Interviewer: Which surface of the target does the binder cover?

Designer: The target is an ArsR family transcriptional regulator from a Gammaproteobacteria bacterium. The binder, a 73-residue minibinder, lays two helices over a target helix, a neighbouring strand and the loop between them. All structures and binding changes here are computed, not measured.

Interviewer: The target sequence is MDKINLKLLKLVQKDNRLTAEQLGEIIGLSPSACQKRLTRMRSEGIIEADVSVISPKALGLTLTMIVNVTLKREQPQIIDQFKQSMRESDEVMQCFCVTGNTDFVVIVNALDMEHFDKFAQTFLYGNPHIRHFETSIVIDRVKTGFNINIDIDIDIEDN

The starting binder is SERRRQFLEALRLFLEAMNKLSREYMNRRNRGGGDDEEFREEFRKFRRLFRRFEKEFRDDGFDFEEFLRLLRR

Computed backbone of the complex, before any changes:
Amino acid sequence: MDKINLKLLKLVQKDNRLTAEQLGEIIGLSPSACQKRLTRMRSEGIIEADVSVISPKALGLTLTMIVNVTLKREQPQIIDQFKQSMRESDEVMQCFCVTGNTDFVVIVNALDMEHFDKFAQTFLYGNPHIRHFETSIVIDRVKTGFNINIDIDIDIEDN
Amino acid sequence: SERRRQFLEALRLFLEAMNKLSREYMNRRNRGGGDDEEFREEFRKFRRLFRRFEKEFRDDGFDFEEFLRLLRR
Repeated sequence: MDKINLKLLKLVQKDNRLTAEQLGEIIGLSPSACQKRLTRMRSEGIIEADVSVISPKALGLTLTMIVNVTLKREQPQIIDQFKQSMRESDEVMQCFCVTGNTDFVVIVNALDMEHFDKFAQTFLYGNPHIRHFETSIVIDRVKTGFNINIDIDIDIEDN
Repeated sequence: SERRRQFLEALRLFLEAMNKLSREYMNRRNRGGGDDEEFREEFRKFRRLFRRFEKEFRDDGFDFEEFLRLLRR
């Protein structure tokens, strides 16, 4: 990863609405050179997505739940089936397969407890391969961004 | 504030009770227990209690001691 691409990543992570012209002025490249680099990084998966972050509260999704799920461990394909069910659920914002005393951490947004209960009936209680699950509510979204620290001061010798 | 503090405490207690009920239900199911109307009724009672609690809190009519009494049955 060269320094120019690292600078581009730092800029677009902070403000994805910067134009190729604006990026070129900051980086010292033509707009077309900036765009070509960004297109390549998208095609290579270095930039995974370009999306807007929407407030759940603005859409009436007033509850954010963290669900810790423990599966029965006798059937290995059960893990893949659970992963797929989480991908298909509209209520699931994020799902992580984790180590420790639980198998998955699932982040769910819901309108209210009735909405969450319907989700749980379908995707949790309705899954016979779940041993148990525990639900916590998010009281405060202290830090929820996608920012990654990009240290462009790492000296890459080109001597 | 005292209002927000009471809400957060009530929510914490509710989720502790719900997690306990959920674990008991799932343990029974995992041991081959059949459909249990009593457990489904308990879940419906908890849903109704929480909806009432949320409404009363929004309407500034929440009674924390009454909530605790209802939660413990």

Each trial alters the incumbent, the best design so far. How does the binder fare with tyrosine in place of Met26 and methionine in place of Arg29?

Designer: It is predicted to fare worse, with no reliable placement. In the first helix, Met26 rests on the target's Tyr125 and Ile130 through Phe133, while Arg29 hydrogen-bonds to the target backbone at Tyr125, Asn127 and Ile130. Methionine cannot supply those bonds, though either replacement could be responsible.

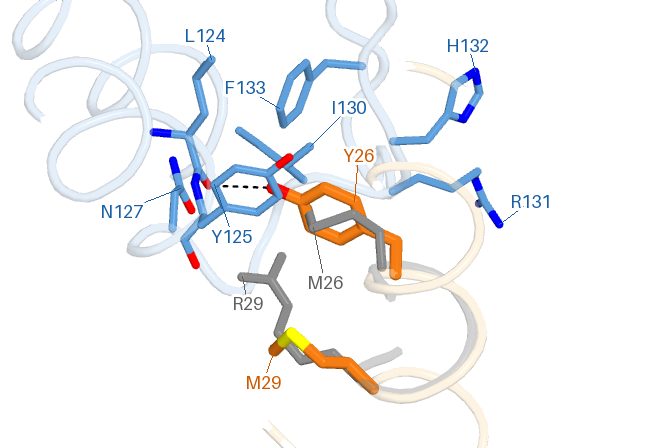
Tyrosine and methionine in place of Met26 and Arg29 near target Tyr125, Asn127 and Phe133, with old side chains gray, new ones orange and target residues blue. In every panel, a dashed line is a polar contact in that particular model; the text follows the consensus of the predictions, so the two can differ.

Interviewer: Is binding preserved, improved or reduced with phenylalanine in place of both Met26 and Arg51?

Designer: Improved, in the prediction, so both stay. Phe26 keeps methionine's partners, and its ring plausibly suits that aromatic patch. On the second helix, Arg51 only grazes the target's Glu114, whereas Phe51 lies against Met113, Glu114 and Asp117. Either could bring the gain.

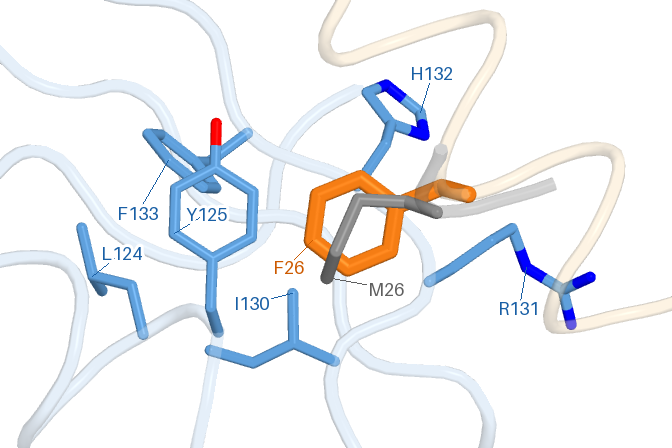
Phenylalanine in place of Met26, beside target Tyr125, His132 and Phe133.

Interviewer: Does aspartate in place of both Ser22 and Phe51 leave binding better or worse?

Designer: Better, as modelled, and this becomes the incumbent. Asp22 keeps serine's hydrogen bond to the target's Tyr125 and adds packing against Tyr125 and Phe133. Asp51 hydrogen-bonds to the backbone of target Met113 and Glu114. An acid can cap the start of a helix this way, which may offset repulsion from nearby Asp112 and Glu114.

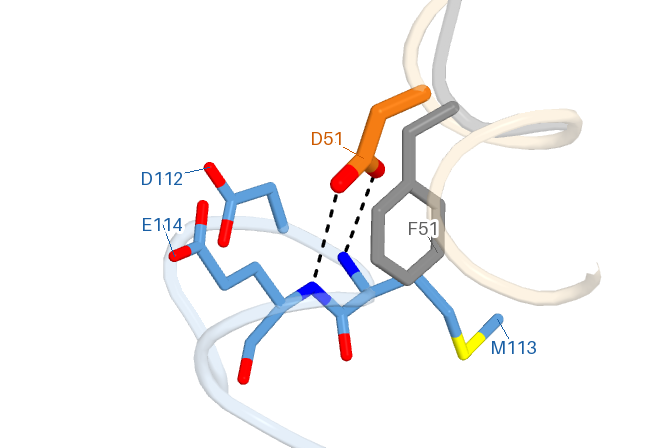
Aspartate in place of Phe51 by target Asp112, Met113 and Glu114, with the old binder overlaid on the new pose.

Interviewer: How does it fare with phenylalanine in place of Leu15, arginine in place of Phe26 and serine in place of Glu54?

Designer: Far worse, by prediction, with no dependable pose. Leu15 lies on the target's Ser136 and Ile137, where a ring might crowd, and arginine brings charge to Phe26's aromatic patch. Glu54 has no lasting contact, making it the weakest suspect.

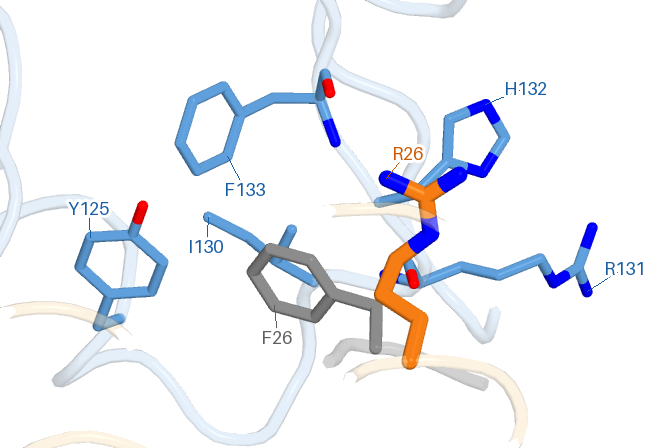
Arginine in place of Phe26 near target Tyr125 and Phe133, superimposed on the earlier pose.

Interviewer: What happens to binding with lysine in place of Asn19 and tryptophan in place of Asn30?

Designer: Predicted binding is greatly reduced, and the placement becomes uncertain. Both asparagines hydrogen-bond to the target's backbone, Asn19 at Thr135 and Asn30 at Arg131. Short amides suit an exposed strand edge, and larger side chains probably struggle to match that geometry.

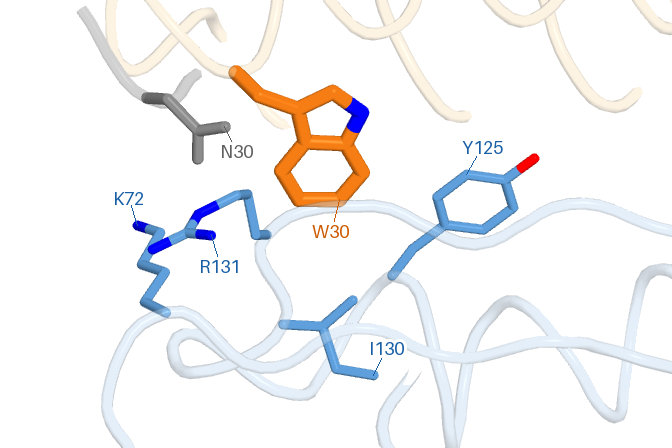
Tryptophan in place of Asn30 near target Lys72 and Arg131, superimposed on the earlier pose.

Interviewer: Is it better or worse with threonine in place of Leu11 and glutamate in place of Phe26?

Designer: Much worse in the model, which cannot settle on a pose. Leu11 merely brushes the target's Ile137 and Ile139, so I suspect glutamate more, since it puts a charge where the ring nestles against Tyr125 and Phe133.

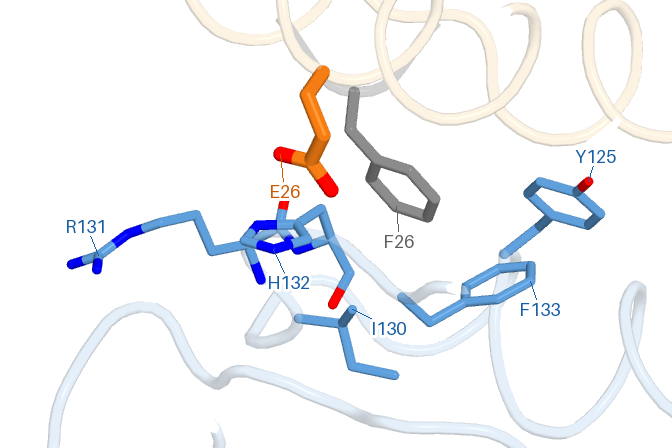
Glutamate in place of Phe26 near target Tyr125 and Phe133, superimposed on the earlier pose.

Interviewer: How does it fare with tyrosine in place of Phe14 and glutamate in place of Asp22?

Designer: It is predicted to fare far worse. Tyr14 only skims the target's Met113, where Phe14 packs. Glu22 keeps the hydrogen bond to target Tyr125 but stops packing against it, and the binder's Arg47 loses that tyrosine too. These modest shifts don't fully explain so large a drop.

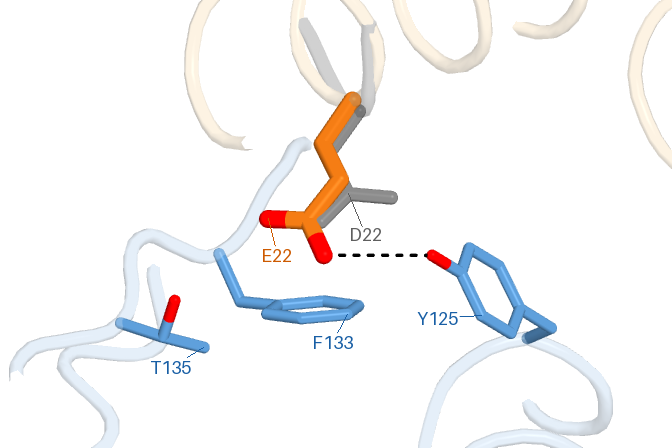
Glutamate in place of Asp22, beside target Tyr125, Phe133 and Thr135.

Interviewer: How does binding respond to isoleucine in place of Leu15, methionine in place of Phe43 and tyrosine in place of Phe50?

Designer: It improves in the prediction, and all three carry forward. Ile15 keeps the target's Ile137 but loses Ser136, Met43 touches Tyr125 more lightly than phenylalanine, and Tyr50 still covers Met113 and Ile137. Elsewhere, the binder's Arg40 gains packing on Gln121 and its Arg47 on Phe116. No single contact clearly explains the gain.

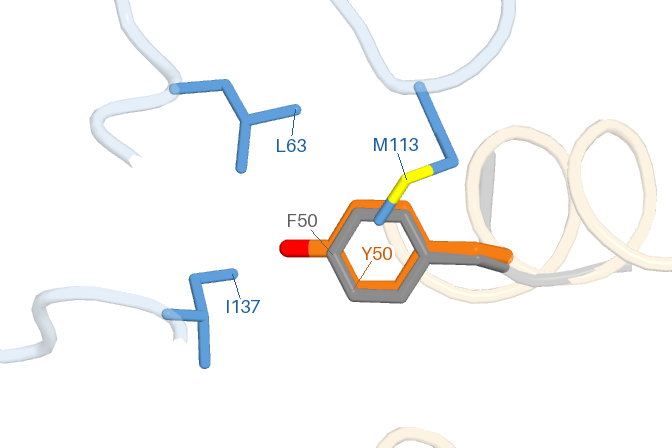
Tyrosine in place of Phe50, beside target Leu63, Met113 and Ile137.

Interviewer: Does alanine in place of Asn19, with tryptophan in place of Arg40, make it better or worse?

Designer: Far worse, as computed. Asn19 bonds to the target backbone at Thr135, and Arg40 to Gln121 and the backbone of Tyr125. Neither replacement holds a stable contact, so each helix appears to lose a polar anchor.

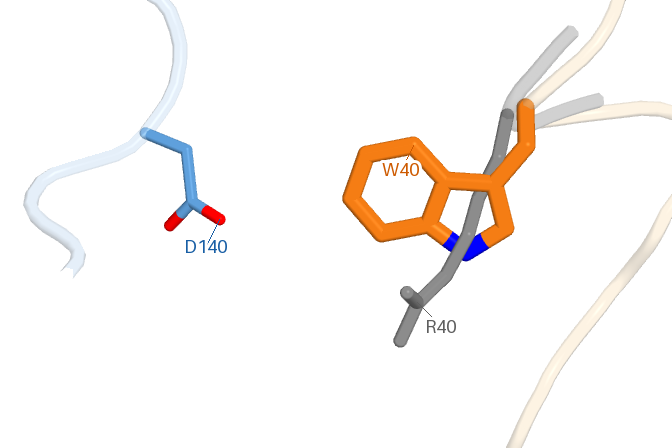
Tryptophan in place of Arg40 with target Asp140, the old binder overlaid on the new pose.

Interviewer: How does it fare with histidine in place of both Phe14 and Asn19, and glutamate in place of Arg40?

Designer: Much worse, by prediction, without a trustworthy pose. Phe14 hardly reaches the target's Met113 by now, so the other replacements seem likelier causes. Histidine may not reproduce Asn19's backbone bond, and glutamate reverses Arg40's charge beside a target helix carrying Asp117.

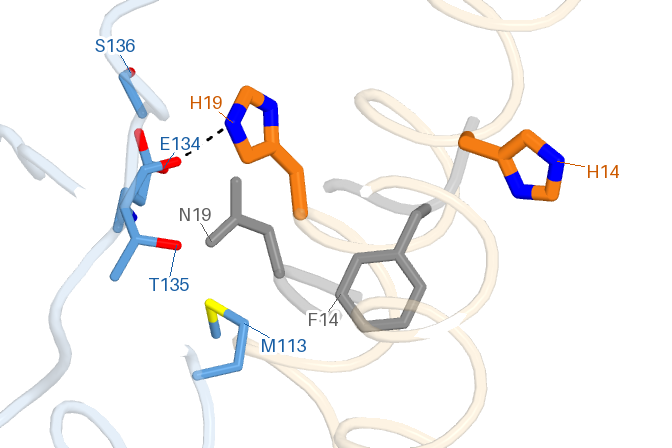
Histidine in place of Asn19 and Phe14, near target Met113, Glu134 and Thr135.

Interviewer: Is binding preserved, improved or reduced with leucine in place of Phe26, aspartate in place of Asn27 and tyrosine in place of Phe57?

Designer: Roughly preserved in the model, so the incumbent stays. Leu26 keeps only the target's His132 and Phe133, while the binder's Arg29 picks up Pro128. Positions 27 and 57 make no lasting contact before or after. A smaller hydrophobic side chain seems tolerable at 26.

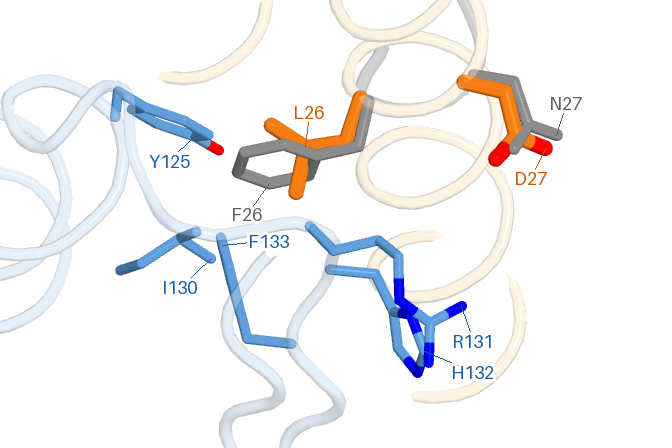
Leucine and aspartate in place of Phe26 and Asn27, near target Tyr125, His132 and Phe133.

Interviewer: Is it better or worse with glycine in place of Leu11, serine in place of Tyr25 and leucine in place of Arg47?

Designer: Far worse in the prediction, with no convincing placement. Leu11 rests on the target's Ile137, Tyr25 on Tyr125, and Arg47 forms a salt bridge with Asp117. Glycine and serine remove packing and may weaken the first helix, while leucine removes the charge. The blame can't be divided.

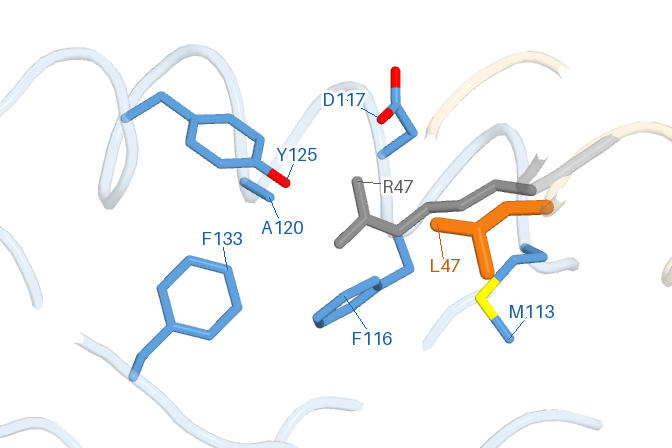
Leucine in place of Arg47 near target Met113, Phe116 and Asp117, superimposed on the earlier pose.

Interviewer: How does it fare with tryptophan in place of Asn19 and leucine in place of Phe26?

Designer: It is expected to fare far worse, and the pose is unresolved. Leucine at 26 is tolerated in an earlier trial, which points to tryptophan. Its bulky ring probably cannot fit where Asn19 meets the target's Glu134 and Thr135.

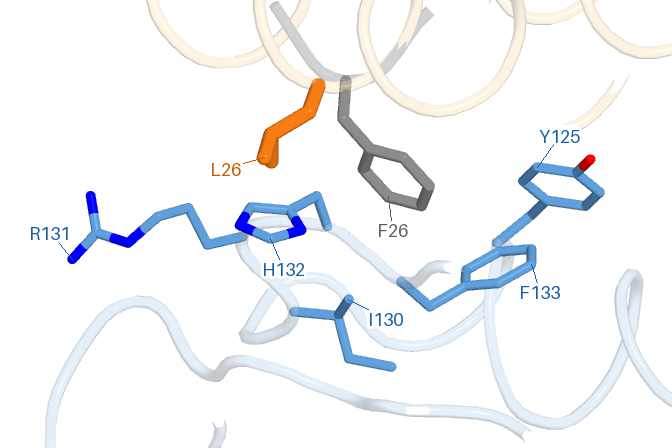
Leucine in place of Phe26 near target His132 and Phe133, superimposed on the earlier pose.

Interviewer: What does valine in place of Arg47 do to binding?

Designer: Predicted binding improves, giving a new incumbent from one replacement. Arginine's salt bridge to the target's Asp117 and hydrogen bond to Tyr125 go, and valine sits against Met113, Glu114 and Asp117. The binder's Phe39 now reaches Tyr125, and its Asn19 gains a further bond to Thr135. The compact side chain may let the helices settle more favorably.

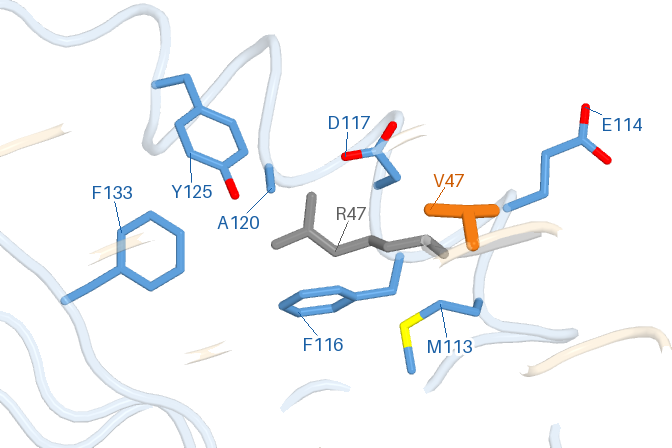
Valine in place of Arg47, beside target Met113, Glu114 and Asp117.

Interviewer: Does leucine in place of Asn19, with histidine in place of Tyr50, leave it better or worse?

Designer: Much worse, as modelled, with no credible pose. Leucine is about asparagine's size, but its side chain cannot hydrogen-bond to the target's Thr135. Histidine is smaller and more polar than Tyr50, which covers the target's hydrophobic Leu63, Met113 and Ile137. Both could contribute.

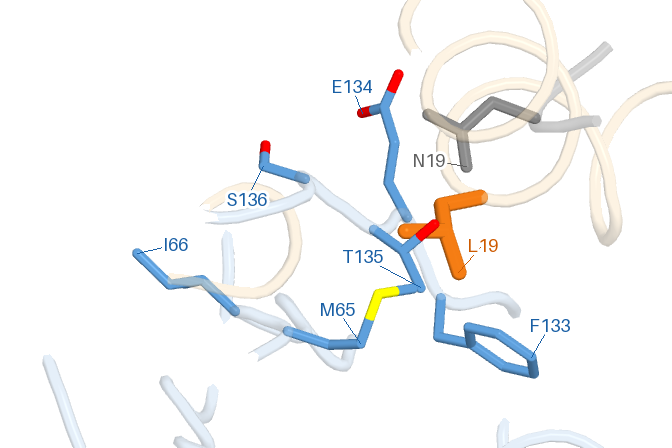
Leucine in place of Asn19 near target Glu134 and Thr135, superimposed on the earlier pose.

Interviewer: How does it fare with tryptophan in place of Tyr50?

Designer: It is predicted to fare worse. Tryptophan keeps the target's Met113 but loses Leu63 and Ile137, and Asn19's extra bond to Thr135 goes too. Despite new packing by the binder's Leu11 and Met18, the larger ring seems to fit this hollow less well.

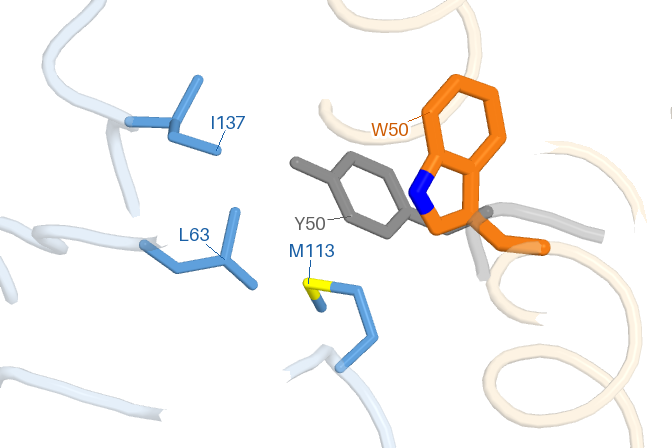
Tryptophan in place of Tyr50, beside target Leu63, Met113 and Ile137.

Interviewer: Which design is best overall?

Designer: The one carrying Ile15, Asp22, Phe26, Met43, Val47, Tyr50 and Asp51. It has a confidently modelled interface and is predicted to bind far better than the start.

Its sequence is SERRRQFLEALRLFIEAMNKLDREYFNRRNRGGGDDEEFREEMRKFVRLYDRFEKEFRDDGFDFEEFLRLLRR

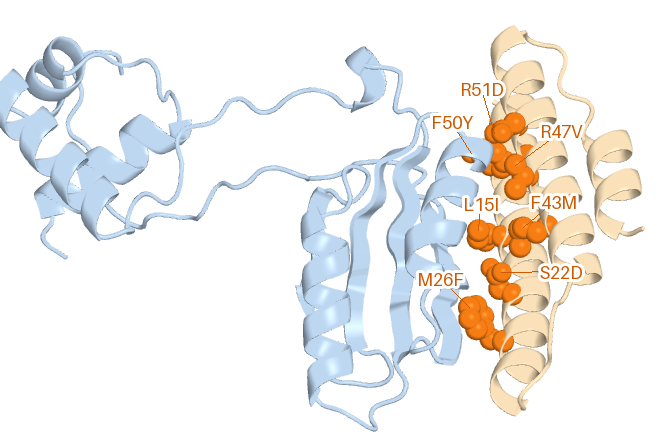
The final complex, target pale blue and binder pale orange, with side chains that differ from the start as orange spheres.

Interviewer: What does this target want from a binder?

Designer: Along the target's strand and loop, the predictions favor Ile15 on Ile137, an uncharged, hydrophobic side chain at 26, and Asp22 and Tyr25 against Tyr125. They favor keeping the backbone hydrogen bonds of Asn19, Arg29 and Asn30. Every variant without Asn19 scores far worse, though none changes it alone.

Along the target's helix, they favor Arg40 by Asp117 and Gln121, compact valine at 47, a tyrosine-sized ring at 50 over Leu63, Met113 and Ile137, and Asp51 at the helix's start. They disfavor tryptophan at 50 and, on evidence from combined replacements, charge at 26, a longer acid at 22 and giving up the polar anchors.